Biochemist: The target is a YodL domain-containing protein from Oscillospiraceae: MASLLDPQRRKQRFLLYQLELDEQNAIPFAFKDVEALKKAGYEQPPAAQYRLVWTGEIYCPTEQSDAEVLKRLFSDFSEELPEGCCGRQIALSDVIELDHEPKRTYYYVSGQNDFRQVRFSPMLAKKDRPEGI

The starting binder is a nanobody, numbered sequentially rather than by an antibody scheme: EVQLVESGGGLVQPGGSLRLSCVGSGRLSDLKSVGWYRQAPGQEPEFLARIRRSDIILYADSVKGRFTISRDLAKSTVYLQMDYLKPEDTAVYYCNAIPAETGEKAWGQGTQVTVSS

In silico complex, binder last:
Amino acid sequence: MASLLDPQRRKQRFLLYQLELDEQNAIPFAFKDVEALKKAGYEQPPAAQYRLVWTGEIYCPTEQSDAEVLKRLFSDFSEELPEGCCGRQIALSDVIELDHEPKRTYYYVSGQNDFRQVRFSPMLAKKDRPEGI
Amino acid sequence: EVQLVESGGGLVQPGGSLRLSCVGSGRLSDLKSVGWYRQAPGQEPEFLARIRRSDIILYADSVKGRFTISRDLAKSTVYLQMDYLKPEDTAVYYCNAIPAETGEKAWGQGTQVTVSS
């Protein structure tokens, strides 16, 4: 049986993508805001340089905006990694997908309270775990 | 100190369902998160699902779509709904909690789930 406020709550599905870095780190916008991304010559984040690292759901008030959901995700993932995650703590340059079936929206993390809607091709992102898991 | 008690395990046929409960001694809002794990004999413990105080939910790929974690703050209870059970799901199921104050995991005693015809 759902909670007393069940008609006022929804489950929001999210996916987190992080830049795949190597020991040389040749990605000039890594850990930087959207202005650094543009300065590096990218109008949109290059999905082929990203890895899908987390998937999950968050319970939200039905009317909660994407901006509010993203702020909550950022705050939580800044403090602690999820169990079994192979990714890093959430940081600038990460991309968050919010799945609003059938529509999906993508946000570049430009700051703690600054999430910029972007185009992102998730089919191009890597999905294998970095250490052969 | 947080104390946890699991219940709801038992014998079920393949394709069946069970709902496990994890009742905590304190308020769930005092915990960073509560999660479910299982362990079959001779195997390492396996993470299944976790619900964080922020209402973020994470699932292991092995159970996504079949298992659902939820909570009832008024009853200080976290649930694991398990559907389409398979013999491979046979294990002792544990909940754990991470108190916000200490960060040290607390575990329940476990509840046996057996999926067999």

Where do they meet?

Structural biologist: Mostly at the binder's CDR2, which runs along the target strand bearing Glu57 and Tyr59 and reaches the helical residues Arg72, Leu73, Asp76 and Phe77. The binder's Tyr37, Phe47 and Lys105 gather around the target's Glu83. All structures and binding changes here are computed, not measured.

Biochemist: What do D55L and I56Y do?

Structural biologist: They make a poorer predicted binder, with no reliable pose. The binder's Asp55 originally forms a salt bridge with target Arg9, while its Ile56 nestles among target Phe14, Ile58, Leu73, Asp76 and Phe77. Leucine cannot supply the charge, and tyrosine may be too bulky.

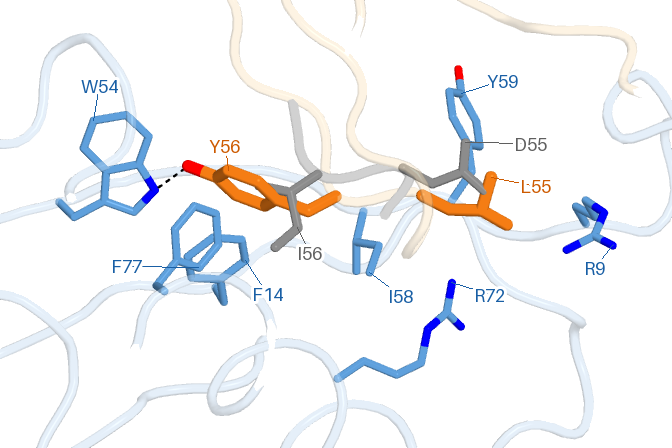
I56Y and D55L, with old side chains gray, new ones orange and target residues, including Arg9, Ile58 and Phe77, blue. In every panel, a dashed line is a polar contact in that particular model; a bond that most other predictions lack is treated as absent in the text.

Biochemist: And R52L with I56G?

Structural biologist: Predicted affinity is lower than at the start. The binder gives up Arg52, which pairs with target Asp76, along with the hydrophobic side chain of Ile56. Either loss could matter, and the mutant cannot be placed with confidence.

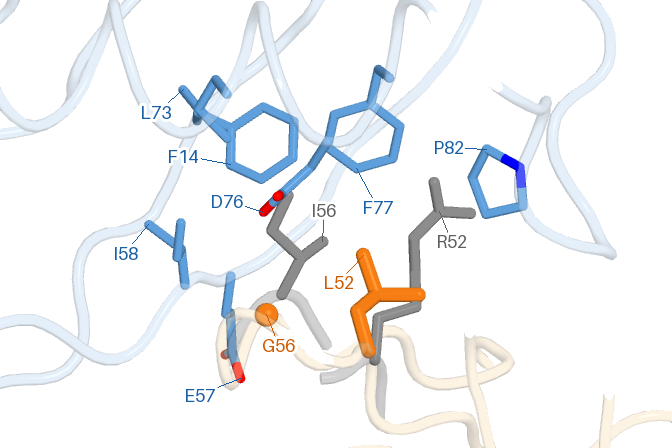
I56G and R52L near target Leu73, Asp76 and Phe77.

Biochemist: What if I56G comes with K105D?

Structural biologist: That is also inferior by the score, and its pose is uncertain. Besides removing the isoleucine, it puts an acid where the binder's CDR3 lysine pairs with target Glu83, possibly turning attraction into repulsion.

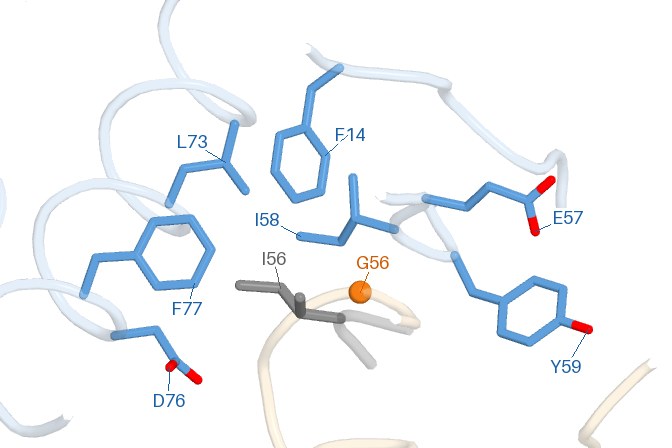
I56G laid onto the earlier pose, near target Phe14, Ile58 and Leu73.

Biochemist: How about R52Y and I57V?

Structural biologist: This mutant is a better predicted binder and becomes the running best. The binder's Tyr52 lies against target Asp76 and Phe77, so a salt bridge there appears dispensable. Its Val57 touches target Arg9, and the backbone hydrogen bond at that position moves from target Glu57 to Tyr59. As the pose shifts, binder Lys32 gains a salt bridge to target Glu79, while binder Asp55 leaves target Tyr59. The gain may reflect the whole rearrangement.

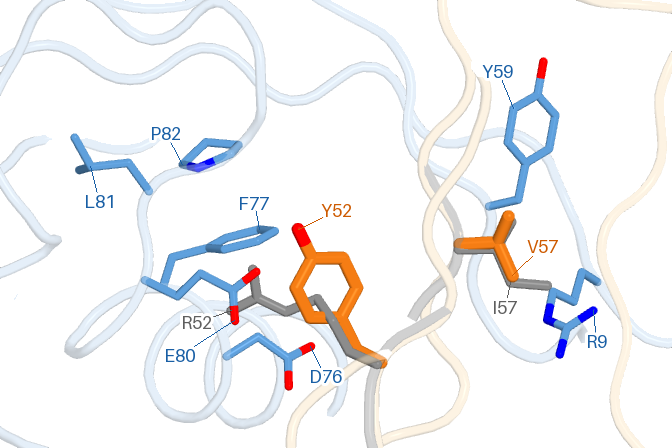
R52Y and I57V near target Arg9, Tyr59 and Phe77, with the old binder laid onto the new pose.

Biochemist: From there, what about Y52H and I56A?

Structural biologist: Predicted affinity is far lower, and no convincing pose emerges. Histidine offers target Asp76 and Phe77 a smaller, more polar ring. Alanine probably cannot fill the space that binder Ile56 now occupies between target Ile58, Arg72 and Leu73.

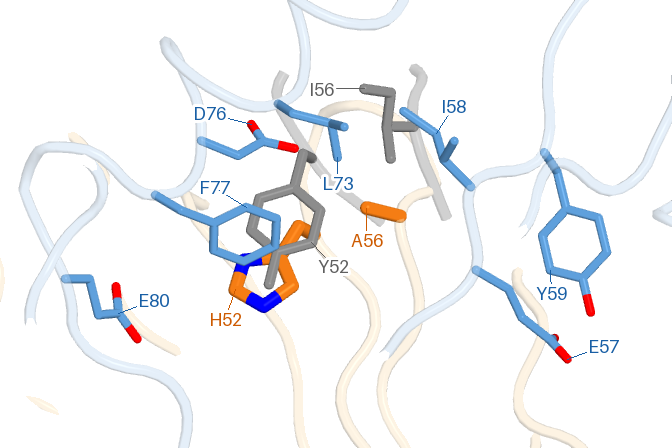
I56A and Y52H beside target Ile58, Leu73 and Phe77.

Biochemist: And R50I with I56W?

Structural biologist: It is a much poorer predicted binder, without a dependable pose. The binder's Arg50 only grazes target Glu80, though its charge may suit that acidic loop. Tryptophan could also overfill the space that isoleucine fits.

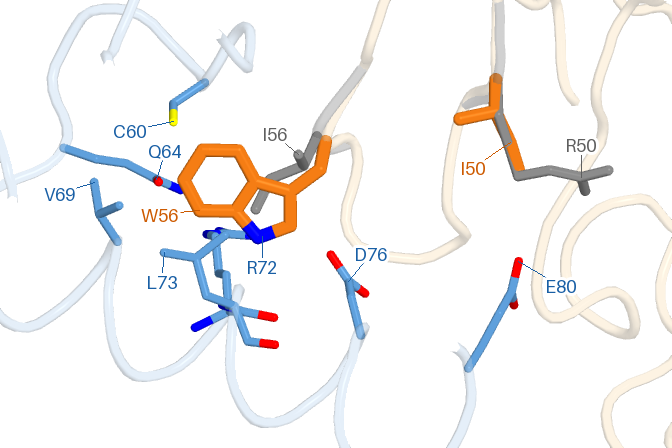
I56W and R50I laid onto the earlier pose, near target Arg72, Leu73 and Glu80.

Biochemist: What happens with S54A and D55E?

Structural biologist: The pair is far inferior by the score, and its placement is unresolved. In the running best, Ser54 hydrogen-bonds to target Asp76 through a hydroxyl that alanine lacks. Glutamate keeps the charge facing target Arg9 but lengthens the side chain. This mutant cannot separate those effects.

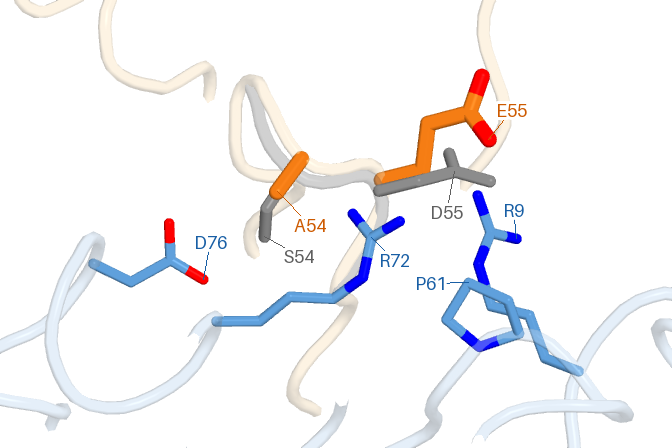
D55E and S54A laid onto the earlier pose, near target Arg9 and Asp76.

Biochemist: How do I56T and V57I fare?

Structural biologist: Predicted affinity is lower. The binder's Thr56 still touches target Ile58 and adds a hydrogen bond to Asp76, but no longer packs against Arg72 and Leu73. The binder's Ile57 merely brushes the target strand, without valine's backbone bond. The new polar contact apparently does not repay these losses.

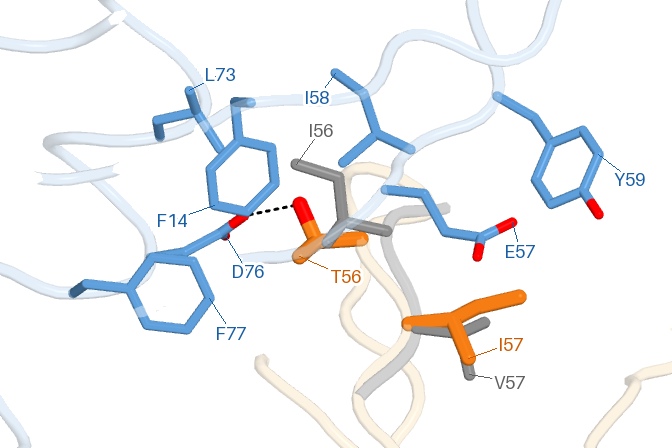
I56T and V57I near target Ile58, Tyr59 and Asp76, with the old binder laid onto the new pose.

Biochemist: What about S54A with L58I?

Structural biologist: That makes a far poorer predicted binder, with no trustworthy pose. The binder's Leu58 rests on target Trp54, Pro82 and Glu83, and different branching could alter that fit. Still, both mutants carrying S54A fall sharply, which suggests that the serine hydroxyl matters.

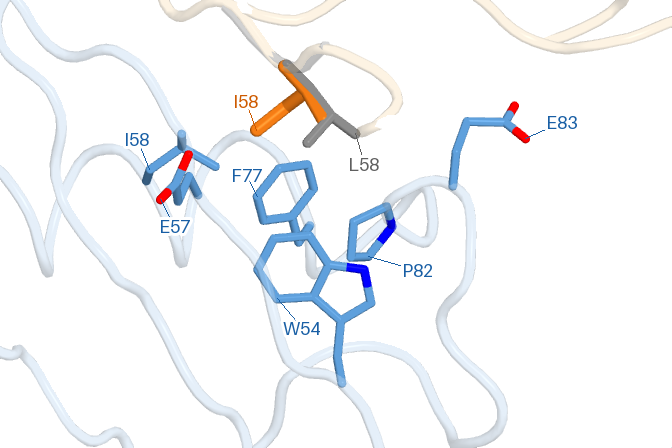
L58I laid onto the earlier pose, near target Trp54, Pro82 and Glu83.

Biochemist: And R50K with Y59W?

Structural biologist: By the score it is far inferior. The binder's Tyr59 packs against the target's own Tyr59, while binder Arg50 lies at the edge of target Glu80. Charge and aromatic character are both preserved, and without a credible pose the contacts do not explain so large a drop.

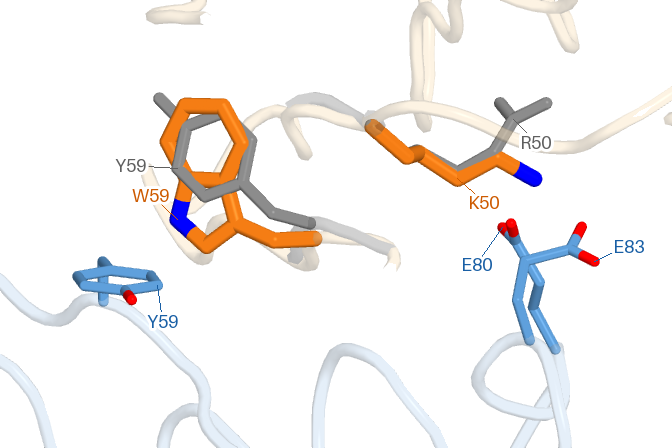
Y59W and R50K laid onto the earlier pose, near target Tyr59, Glu80 and Glu83.

Biochemist: What do K32R and D55E give?

Structural biologist: Much higher predicted affinity, and both are carried forward. In the binder's CDR1, Arg32 keeps the salt bridge to target Glu79, and adds packing and a hydrogen bond to that residue's backbone. The binder's Glu55 holds on to target Arg9 and also reaches Pro61. Elsewhere, binder Ser54 gains a backbone hydrogen bond to target Asp76, and binder Ile56 meets target Cys60. Longer side chains seem to add contact while preserving the charge pairs, though neither substitution is isolated. Since Glu55 is acceptable here, S54A looks the likelier cause of their earlier joint loss.

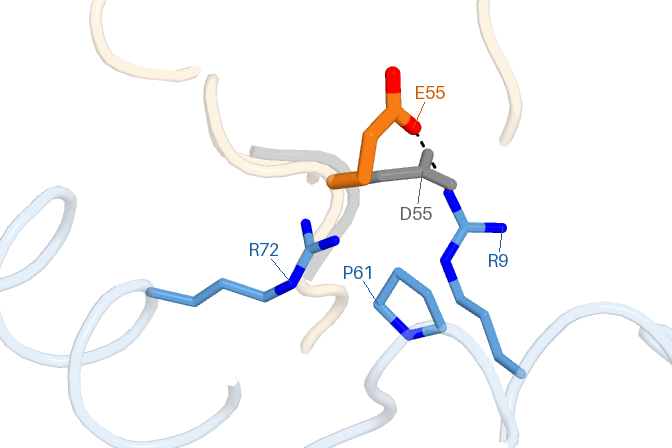
D55E beside target Arg9, Pro61 and Arg72.

Biochemist: On that background, how do S33Y and Y52H compare?

Structural biologist: The mutant is a much poorer predicted binder and has no settled pose. The binder's Ser33 hydrogen-bonds to target Glu80, and its Tyr52 covers target Asp76, Phe77 and Glu80. A large ring replacing serine may crowd this patch, while histidine may cover it less well.

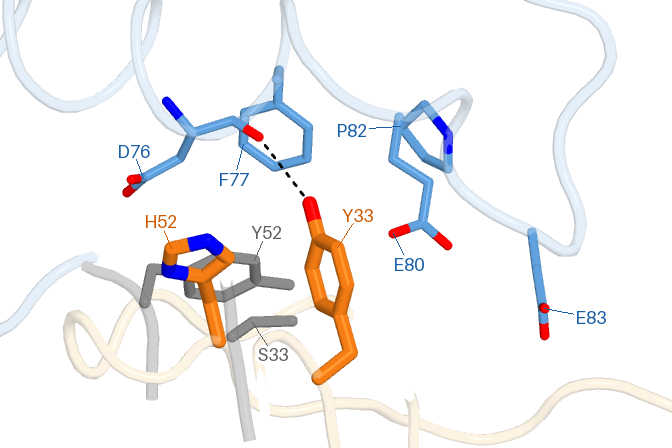
Y52H and S33Y near target Asp76, Phe77 and Glu80.

Biochemist: And Y52V with V57F?

Structural biologist: Predicted affinity is far lower, and the binder sits differently. Its Val52 retains only Phe77 among the tyrosine's target partners. Its Phe57 lies on target Glu57 and Tyr59, with the backbone bond back on Glu57, as at the start. Together they seem to disfavor the strand alignment of the running best.

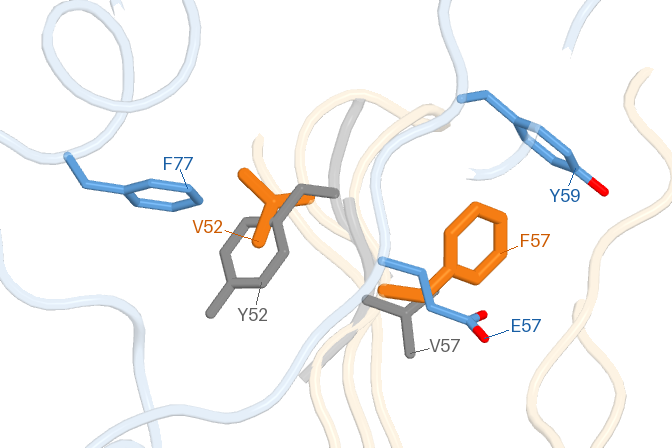
V57F and Y52V near target Glu57, Tyr59 and Phe77, with the old binder laid onto the new pose.

Biochemist: What about V57A and I98L?

Structural biologist: Predicted affinity is about unchanged, so neither is kept. The binder's Ala57 loses contact with target Arg9 but preserves the backbone bond to target Tyr59. In CDR3, Leu98 touches target Glu80 as isoleucine does. At binder position 57, backbone pairing may count for more than side-chain packing.

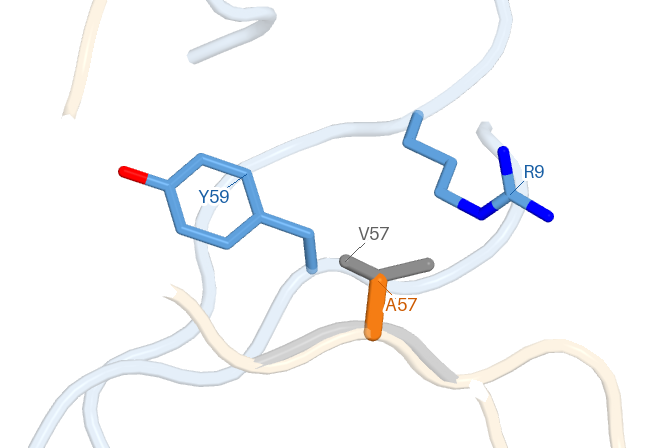
V57A beside target Arg9 and Tyr59.

Biochemist: How does R53Q with V57T do?

Structural biologist: It is far inferior by the score, with no reliable placement. The binder's Arg53 hardly reaches target Asp76, and threonine is close to valine in shape, so the contacts explain little. Lost positive charge or added polarity beside the strand might contribute.

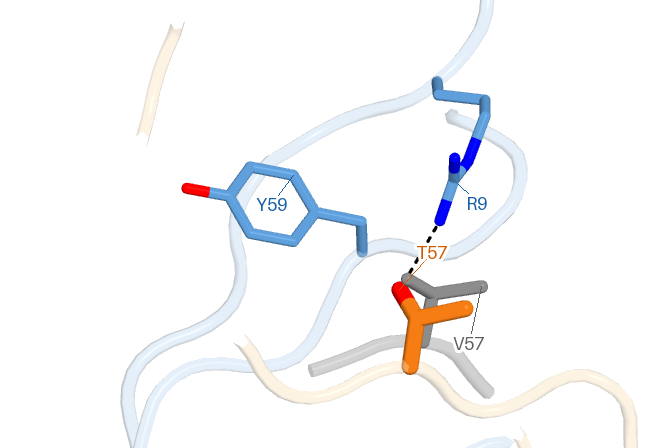
V57T beside target Arg9 and Tyr59.

Biochemist: And S33A with V57A?

Structural biologist: This is a much poorer predicted binder, whose pose is doubtful. Because V57A is tolerated alongside I98L, suspicion falls on S33A, which removes the hydroxyl that bonds to target Glu80.

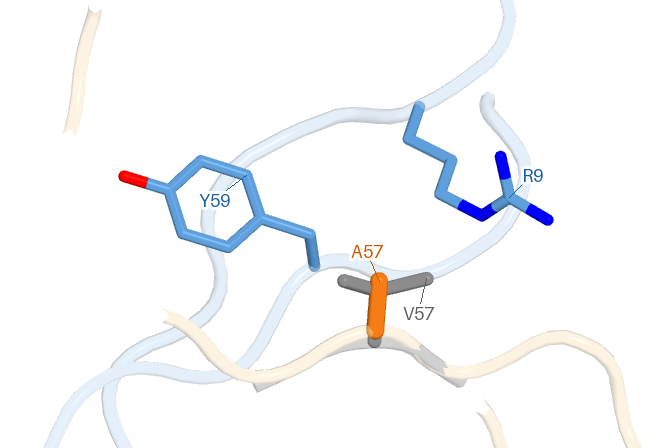
V57A laid onto the earlier pose, near target Arg9 and Tyr59.

Biochemist: What comes of L58I and I98N?

Structural biologist: The mutant is superior by the score and becomes the running best. The binder's Ile58 stays on target Trp54 and exchanges contact with Glu83 for the target's Ile58 and Pro82, more natural partners for a hydrocarbon. The binder's Asn98 hydrogen-bonds to target Glu80, where isoleucine only packs. Either could supply the gain. Tolerance of L58I here again points to S54A in their earlier pairing, although the background differs.

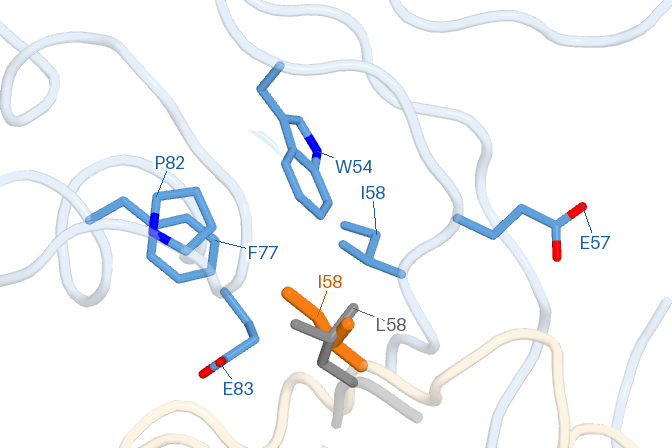
L58I among target Trp54, Ile58 and Pro82.

Biochemist: And I56S with I58A?

Structural biologist: Predicted affinity is much lower. The binder's Ser56 hydrogen-bonds to target Asp76 but gives up Cys60, Arg72 and Leu73, while binder Ala58 reaches only target Trp54. The pose shifts, and binder Val57 switches its backbone bond from target Tyr59 to Glu57. The two isoleucines may help hold the strand in register.

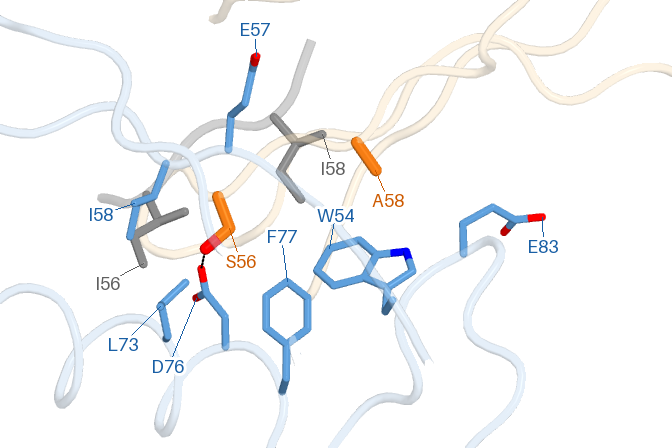
I56S and I58A near target Trp54, Leu73 and Asp76.

Biochemist: Which design is best overall?

Structural biologist: The one carrying K32R, R52Y, D55E, I57V, L58I and I98N. It is a far better predicted binder than the start, with a confidently modelled interface: EVQLVESGGGLVQPGGSLRLSCVGSGRLSDLRSVGWYRQAPGQEPEFLARIYRSEIVIYADSVKGRFTISRDLAKSTVYLQMDYLKPEDTAVYYCNANPAETGEKAWGQGTQVTVSS

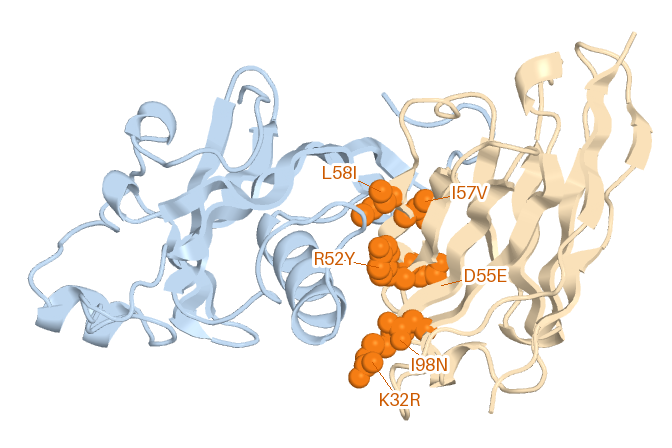
The final complex, with the target pale blue, the binder pale orange and side chains that differ from the start as orange spheres.

Biochemist: So what does this target want from a binder?

Structural biologist: The predictions favor a CDR2 paired by its backbone with target Tyr59, through a small nonpolar residue such as valine at binder position 57. On either side they favor isoleucine: binder Ile56 against target Ile58, Cys60, Arg72 and Leu73, and binder Ile58 against target Trp54, Ile58 and Pro82. The binder's Tyr52 covers target Asp76, Phe77 and Glu80, and its Tyr59 meets the target's Tyr59.

Around that core, they favor matched polar partners. The binder's long Arg32 and Glu55 pair with target Glu79 and Arg9, respectively. Its Ser54 bonds to target Asp76, its Ser33 and Asn98 to target Glu80, and its Tyr37 and Arg50 to target Glu83.

They disfavor making binder Ile56 smaller, polar or aromatic, replacing either serine, or exchanging Tyr52 for histidine or valine. Mutants that alter binder Arg50 or Arg53 also fare badly. Because the substitutions all come in pairs, each single-position preference remains an inference.